Shaping a nanobody against a Flavobacterium Hfx-Cass5 domain protein

The surface this nanobody covers centers on a helix bearing both charged and hydrophobic side chains, bordered by aromatic residues on nearby loops and strands. It belongs to an integron cassette protein with an Hfx-Cass5 domain, from an unclassified Flavobacterium. All structures and outcomes here are computed: plausible predictions that no experiment has checked.

Target sequence: MTDAIAEIGIDDMGRLFVRPAQQTFPHIYRTASEVHWDAARGYLYAPAALKGWTRQQWYSHIIDVVRLEAYCMLEVTAATRFINLEEGFGS

Starting nanobody: EVQLVESGGGLVQPGGSLRLSCAASGVTGTITFVGWFRQAPGKGREFVATHVSNLFLDRTNYADSVKGRFTISRDNAGNSVYLQMNSLRAEDTAVYYCLFGVFDGSVGFTKYDYWGQGTQVTVSS

Predicted starting complex, target first:
């Protein structure tokens, strides 16, 4: 299954988030993955604490976990928006 | 110039075994995801076996239809992935594709997927 990414950004709690265009992932959380679903906001998110990773590494991890756990290929498209990210490539 | 080459497919009787191989060359990023997918005639490409390994996760998942029969593995260098297929059934007949998911931190929020060309597995009496 494939879905587009509507948004990638930093939320008001400092967490990297990835909003799918169509799908939801309410059962994505696993104890060791550190990828979560915010049902109220409709997006996946990583911890606010980066733990030595870049935000791009956390993004890659979110994509891998969704692929591993939910069998969904999330893809950046021309319509993908970048929210509250630093200059350059949003990190 | 990333290239993935699958091998090890063929014709086998029900209950038989095959070992698929997928070798990657030219990869310049980090391979964070490896997997095997399959496509039977008239069907979409479906998940078979996947593995993620990084600082926070070392996890393998299998499709329910192959659990206990198939085993994904990877060489020490991480550039080859394997699928050991035991107790093969007619429903396992498909073209099998490997996938390498590659992270390259030099290019924004991107993740590159590289697919092999496919190898045919046919299980027939």
């Amino acid at each position: 299954m494939t879905d587009a990414i509507a948004e990638i950004g930093i939320d008001d709690m400092g967490r990297l988030f990835v909003r799918p265009a169509q799908q939801t992932f309410p059962h994505i959380y696993r104890t060791a993955s550190e990828v979560h679903w915010d049902a109220a906001r409709g997006y996946l998110y990583a911890p606010a604490a980066l733990k030595g990773w870049t935000r791009q590494q956390w993004y890659s991890h979110i994509i891998d976990v969704v692929r591993l756990e939910a069998y969904c290929m999330l893809e950046v498209t021309a319509a993908t928006r970048f929210i509250n990210l630093e200059e350059g490539f949003g990190s | 110039e990333v290239q993935l080459v699958e091998s090890g497919g063929g014709l086998v009787q029900p209950g038989g075994s095959l070992r698929l191989s997928c070798a990657a060359s030219g990869v310049t990023g980090t391979i964070t995801f490896v997997g095997w997918f399959r496509q039977a005639p008239g069907k979409g490409r479906e998940f078979v076996a996947t593995h993620v390994s990084n600082l926070f996760l070392d996890r393998t998942n299998y499709a329910d239809s192959v659990k206990g029969r198939f085993t994904i593995s990877r060489d020490n260098a991480g550039n080859s992935v394997y699928l050991q297929m035991n107790s093969l059934r007619a429903e396992d007949t498909a073209v099998y594709y490997c996938l390498f998911g590659v992270f390259d931190g030099s290019v924004g929020f991107t993740k590159y997927d590289y697919w092999g060309q496919g190898t045919q597995v046919t299980v027939s009496s």

Residues are numbered sequentially along each chain, without an antibody numbering scheme. Every change is made in the binder, and each candidate is built on and compared with the current lead, initially the starting nanobody.

What happens when T32Y in CDR1, N54H and F56I in CDR2, and F109Y in CDR3 are made together? The combination is predicted to be severely damaging. In the lead, binder Thr32 and Asn54 hydrogen-bond to target Asp64 and His61, respectively, Phe56 lies against target Trp53 and Trp58, and Phe109 nestles among target Ile8, Tyr59, Phe82 and Phe89. The candidate has no reliable placement, and no single change can be blamed.

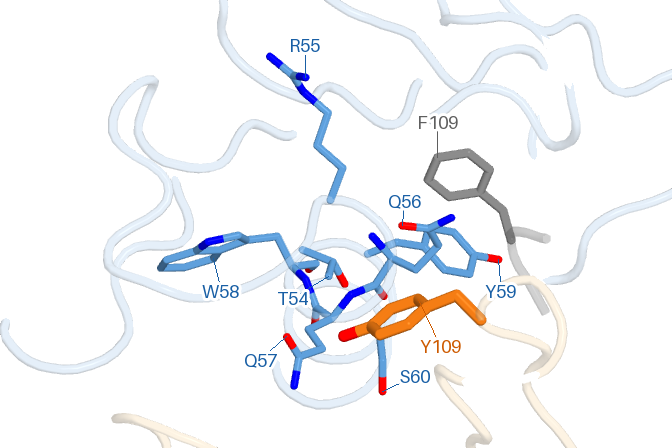
F109Y overlaid on the lead's pose near target Arg55, Gln56 and Tyr59, with the old side chain gray, the new one orange and target residues blue. In every panel, a dashed line is a polar contact in that particular model; only those that persist from model to model count as bonds in the text.

Does V107R, adding a positive charge to CDR3, matter? It is predicted to be tolerated, with no real gain, so the lead stands. Neither valine nor arginine touches the target consistently, which probably explains the indifference.

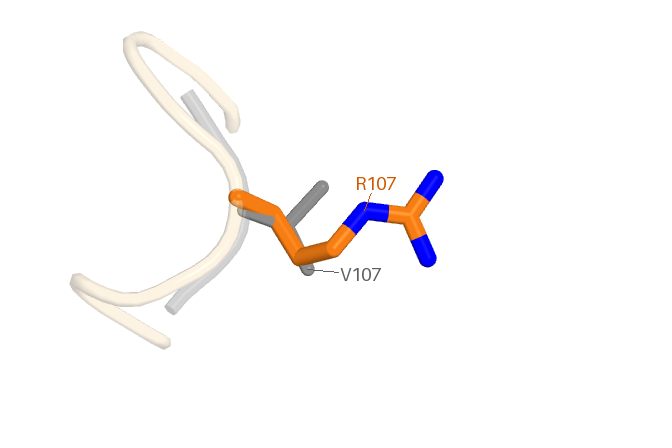
V107R, with no target residue near enough to draw.

How do T50H, N54T and F56N in CDR2 fare alongside F103L in CDR3? They are predicted to be highly damaging, leaving the binding mode uncertain. Binder Thr50 only grazes target Leu68, but Asn54 bonds to target His61, Phe56 meets the target's tryptophans, and Phe103 rests on target Gln56, Gln57 and Ser60. Losing both aromatic rings may remove too much packing, though the effects cannot be separated.

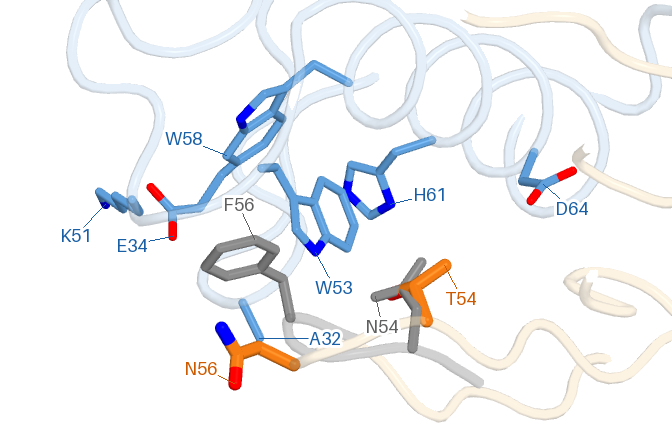
F56N and N54T overlaid on the lead's pose, near target Trp53, Trp58 and His61.

What about V52R, L55P and F56L in CDR2, with T110V in CDR3? This set is predicted to be severely damaging, and no dependable complex emerges. Binder Val52 sits against target Asp64 and Leu68, where a long, charged arginine may fit poorly. However, the set also alters Leu55 and Phe56, both touching target Trp53, and Thr110, which brushes target Tyr59, so the cause stays open.

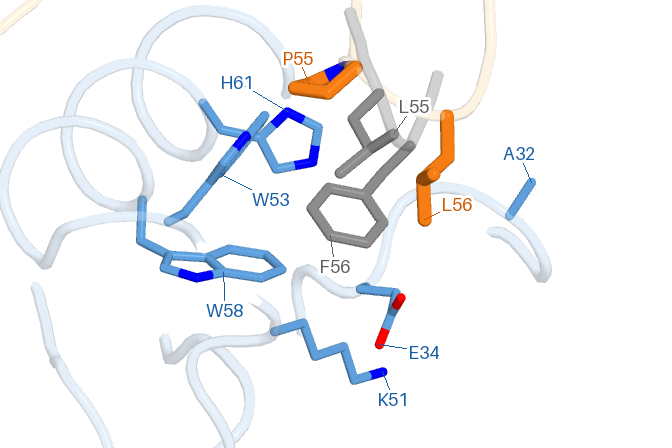
F56L and L55P overlaid on the lead's pose, near target Lys51, Trp53 and Trp58.

What follows from L99R and D113P in CDR3? The pair is predicted to be very damaging. Binder Asp113 forms a salt bridge with target Arg67, while Leu99 lightly touches that arginine and target Met73. Removing the acid and adding a positive charge nearby could turn attraction into repulsion, although the candidate's placement is too uncertain to confirm this.

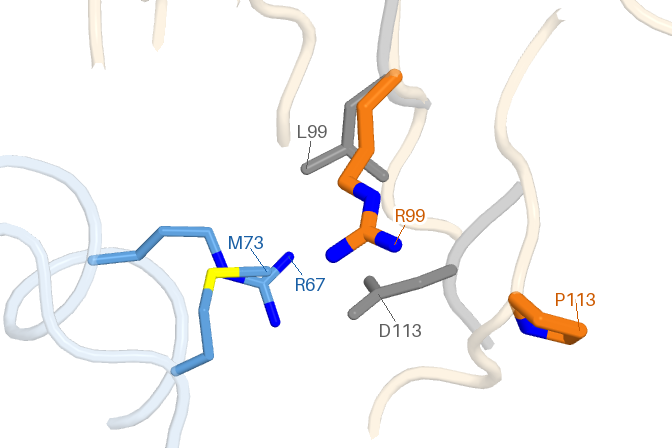
L99R and D113P overlaid on the lead's pose, beside target Arg67 and Met73.

How does the interface respond to T32Q, V52I, R59H and F103Y, spread across all three CDRs? The result is predicted to be severely damaging, with no trustworthy pose. Binder Arg59, in CDR2, pairs with target Glu69, a salt bridge that the shorter, mostly neutral histidine is unlikely to keep. The other changes disturb binder Thr32, Val52 and Phe103, all touching the target's central helix, so any could contribute.

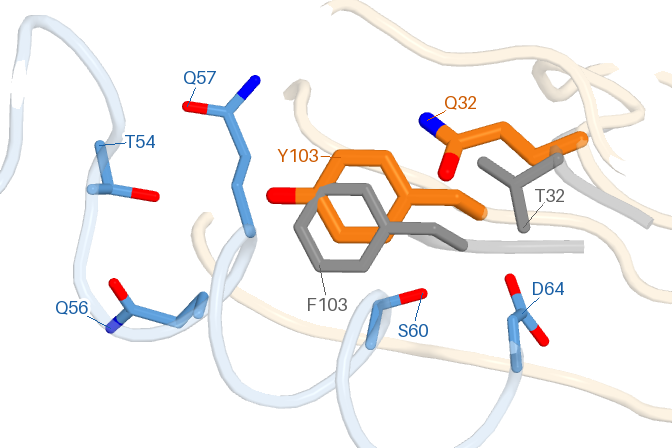
F103Y and T32Q, with target Gln56, Gln57, Ser60 and Asp64.

What do V52T in CDR2 and K111Q in CDR3 do? Together they are predicted to be highly damaging, and the model cannot place the binder with confidence. Binder Lys111 hydrogen-bonds to target Ser60, lies along Ile63 and forms a salt bridge with Asp64. Glutamine lacks the charge for that bridge, while threonine brings a polar hydroxyl toward target Leu68. Either might be costly.

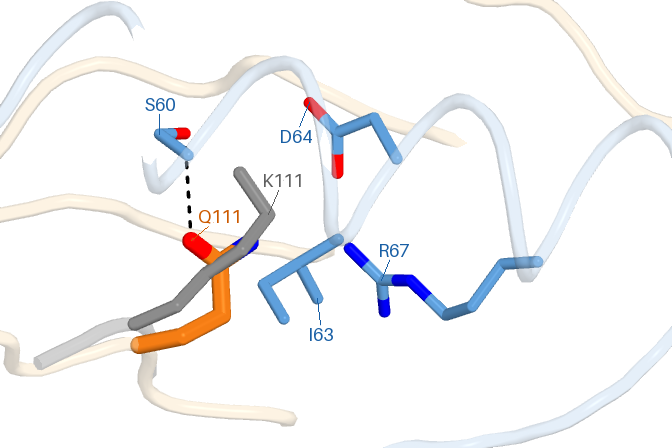
K111Q among target Ser60, Ile63, Asp64 and Arg67.

What is the effect of F33M alone, in CDR1? It is predicted to be damaging, though a bound pose survives. Binder Phe33 covers target Asp64 and Arg67, whereas methionine keeps only Arg67, and binder Leu57 also loses touch with target Ser33. A flat ring seems to cover this part of the helix better than a flexible chain.

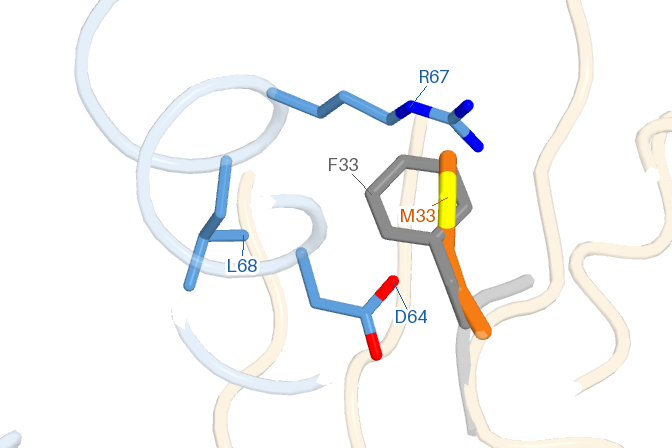
F33M beside target Asp64, Arg67 and Leu68.

How does R59S in CDR2 work out with D113G in CDR3? The prediction is that the pair is severely damaging, with no settled binding mode. Binder Arg59 can no longer pair with target Glu69 or rest on Leu68, and Asp113 can no longer pair with target Arg67. Glycine may also loosen the loop, and which loss matters most is unresolved.

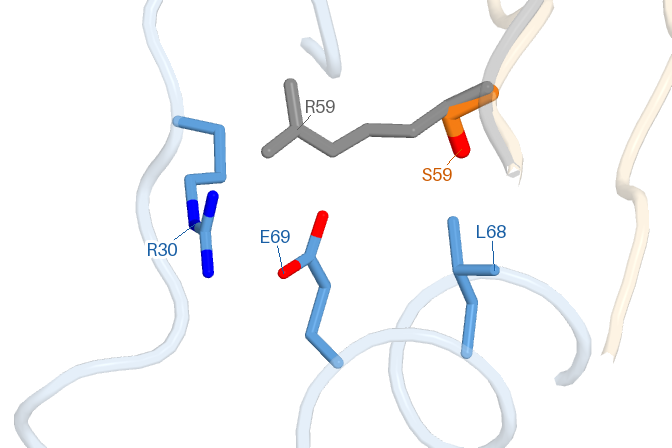
R59S overlaid on the lead's pose, near target Arg30, Leu68 and Glu69.

And F33R on its own? It is predicted to be highly damaging, leaving no credible pose. Arginine might in principle pair with target Asp64, but it replaces the binder's ring with a positive charge beside target Arg67. Together with the methionine result, this suggests that the site prefers an uncharged aromatic.

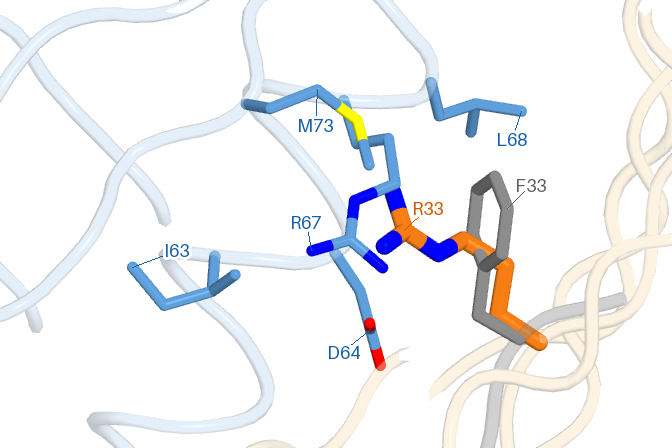
F33R overlaid on the lead's pose, near target Asp64, Arg67 and Leu68.

What does L55P do by itself in CDR2? It is predicted to be advantageous, and this candidate becomes the current lead. Proline touches target Trp53 just as leucine does, so the contacts do not explain the gain; it may stiffen the loop in a useful shape. Its earlier appearance in a damaging set shows how companions can mask a helpful change.

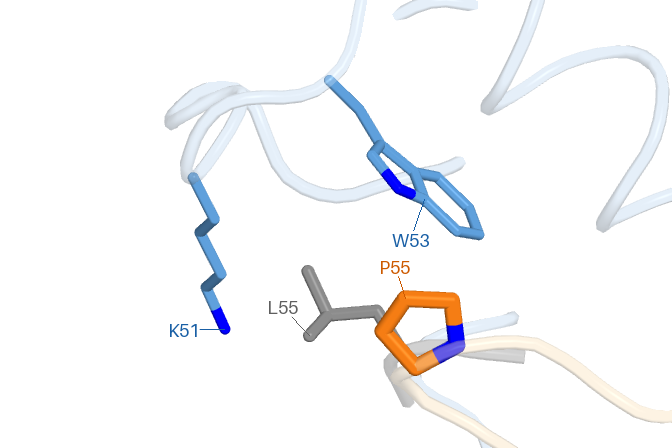
L55P beside target Lys51 and Trp53.

With Pro55 in place, how does F56L fare next door? It is predicted to be severely damaging, so the lead keeps Phe56. That ring lies against target Lys51, Trp53 and Trp58, while the leucine candidate finds no convincing placement. In this setting, the smaller side chain may provide too little surface against the tryptophans.

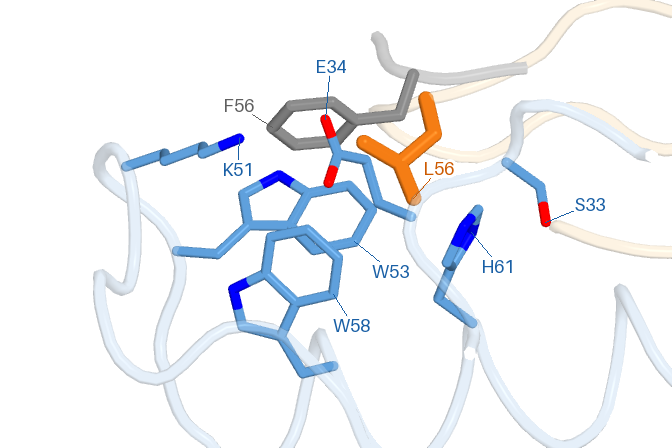
F56L overlaid on the lead's pose, near target Lys51, Trp53 and Trp58.

What comes of F109W, a larger ring in CDR3? It is predicted to be tolerated, without displacing the lead. Tryptophan keeps target Leu16, Arg55, Gln56, Tyr59 and Leu85 as neighbors, and trades Ile8 and Phe82 for Phe89. Elsewhere, binder Val52 loses target Asp64 and binder Phe103 loses target Gln57. The pocket apparently accepts extra bulk without rewarding it.

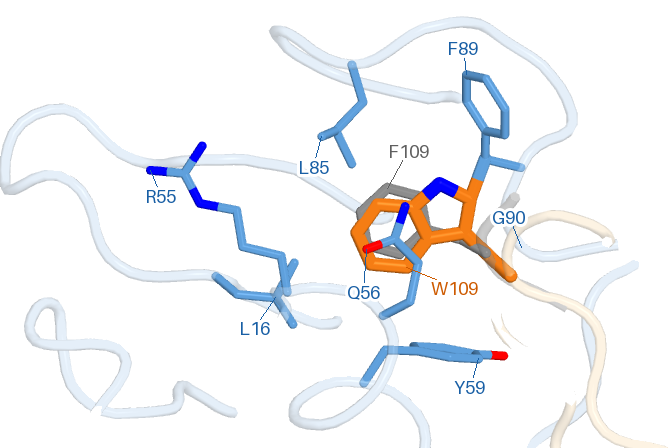
F109W among target Leu16, Tyr59, Leu85 and Phe89.

What happens with F33L in CDR1 plus F103S, G108S and F109I in CDR3? The combination is predicted to be very damaging, and its placement is unreliable. It strips the binder's rings from target Arg67, from Gln57 and Ser60, and from the Tyr59 pocket, while adding a side chain where Gly108 skims target Phe89. Lost packing is a plausible cause, but no change is isolated.

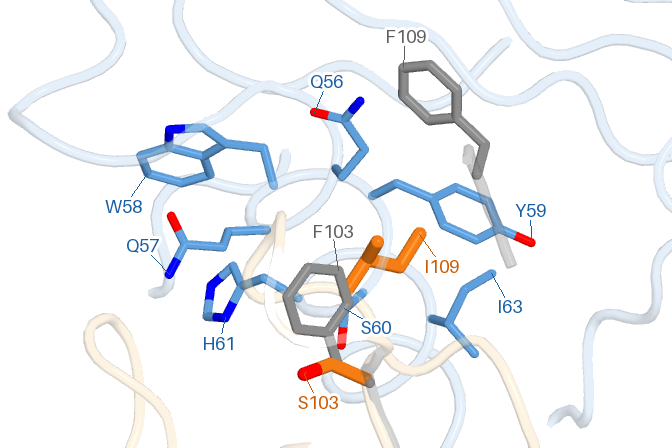
F109I and F103S overlaid on the lead's pose, near target Gln56, Gln57, Tyr59 and Ser60.

How do R59M in CDR2 and T110P in CDR3 perform? They are predicted to be advantageous, and both enter the current lead. Binder Met59 gives up the salt bridge to target Glu69 but keeps Leu68 and reaches Arg30. Binder Pro110 settles against target Gln56 and Phe89, where threonine hardly touches anything, and Phe109 shifts from target Leu16 and Gln56 toward Val76. The credit cannot be divided, but the Glu69 bridge appears dispensable here.

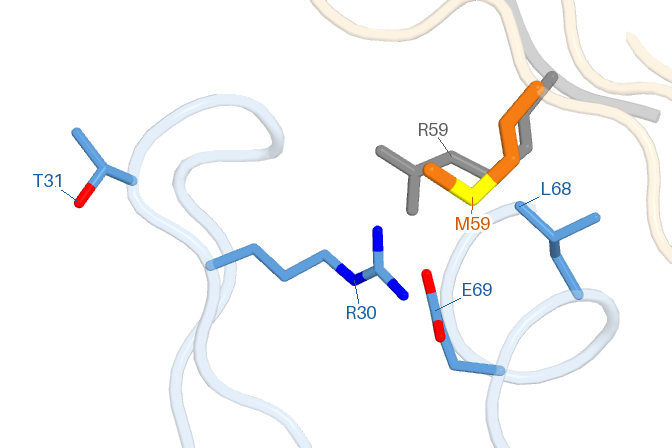
R59M near target Arg30, Leu68 and Glu69.

What results from V52L, F56L and M59R in CDR2, with G101S in CDR3? The set is predicted to be advantageous and becomes the current lead. Binder Leu52 adds target Val65 to its Asp64 and Leu68 contacts, Arg59 restores the bridge to target Glu69, and Ser101 hydrogen-bonds to target Arg67, which glycine only approaches. Binder Leu56 keeps both target tryptophans and exchanges Lys51 for Glu34 and His61. In the framework, Asn61 gains a hydrogen bond to target Tyr71, and Trp115 meets target Met73. Since F56L alone is damaging, its companions or the inherited Pro110 may help accommodate it; nothing shows that leucine itself helps.

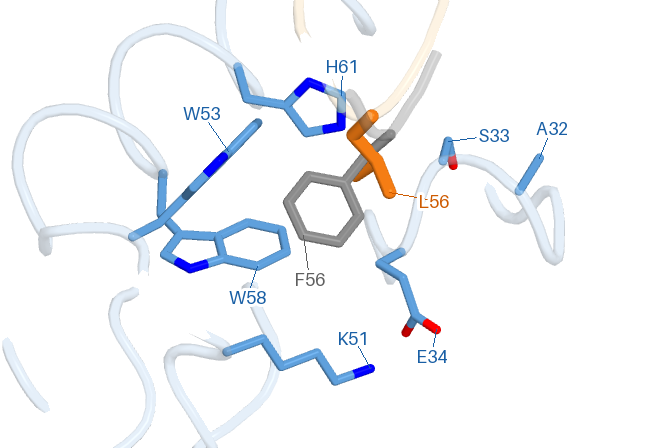
F56L among target Glu34, Trp53, Trp58 and His61.

This candidate is the best overall, with a confidently modelled interface and a large predicted advantage over the start. It carries V52L, L55P, F56L, G101S and T110P, with position 59 back to arginine.

Final nanobody: EVQLVESGGGLVQPGGSLRLSCAASGVTGTITFVGWFRQAPGKGREFVATHLSNPLLDRTNYADSVKGRFTISRDNAGNSVYLQMNSLRAEDTAVYYCLFSVFDGSVGFPKYDYWGQGTQVTVSS

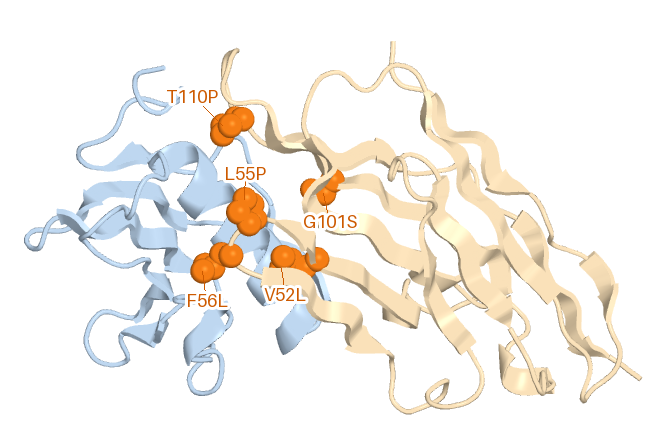
The final complex, with the target pale blue, the binder pale orange and side chains that differ from the start as orange spheres.

The predictions favor a binder that meets the central helix with complementary chemistry. Target Asp64 takes a salt bridge from binder Lys111 and a hydrogen bond from Thr32, while target Arg67 takes an acid at 113, a hydroxyl at 101 and an aromatic ring at 33. Binder Asn54 bonds to target His61, and Phe103 covers target Gln56, Gln57 and Ser60. Target Leu68 suits a hydrophobic side chain at 52 and a long one, arginine or methionine, at 59. Several of these preferences rest only on contacts and grouped changes.

Around that helix, the models favor proline at 55 and a hydrophobic residue at 56 against target Trp53, and a large aromatic at 109 in the Tyr59 pocket, with Pro110 alongside. The binder's framework covers target Tyr71 and Met73. The predictions argue against replacing Phe33 with methionine or arginine, shrinking Phe56 in isolation, or removing several rings or charge pairs at once.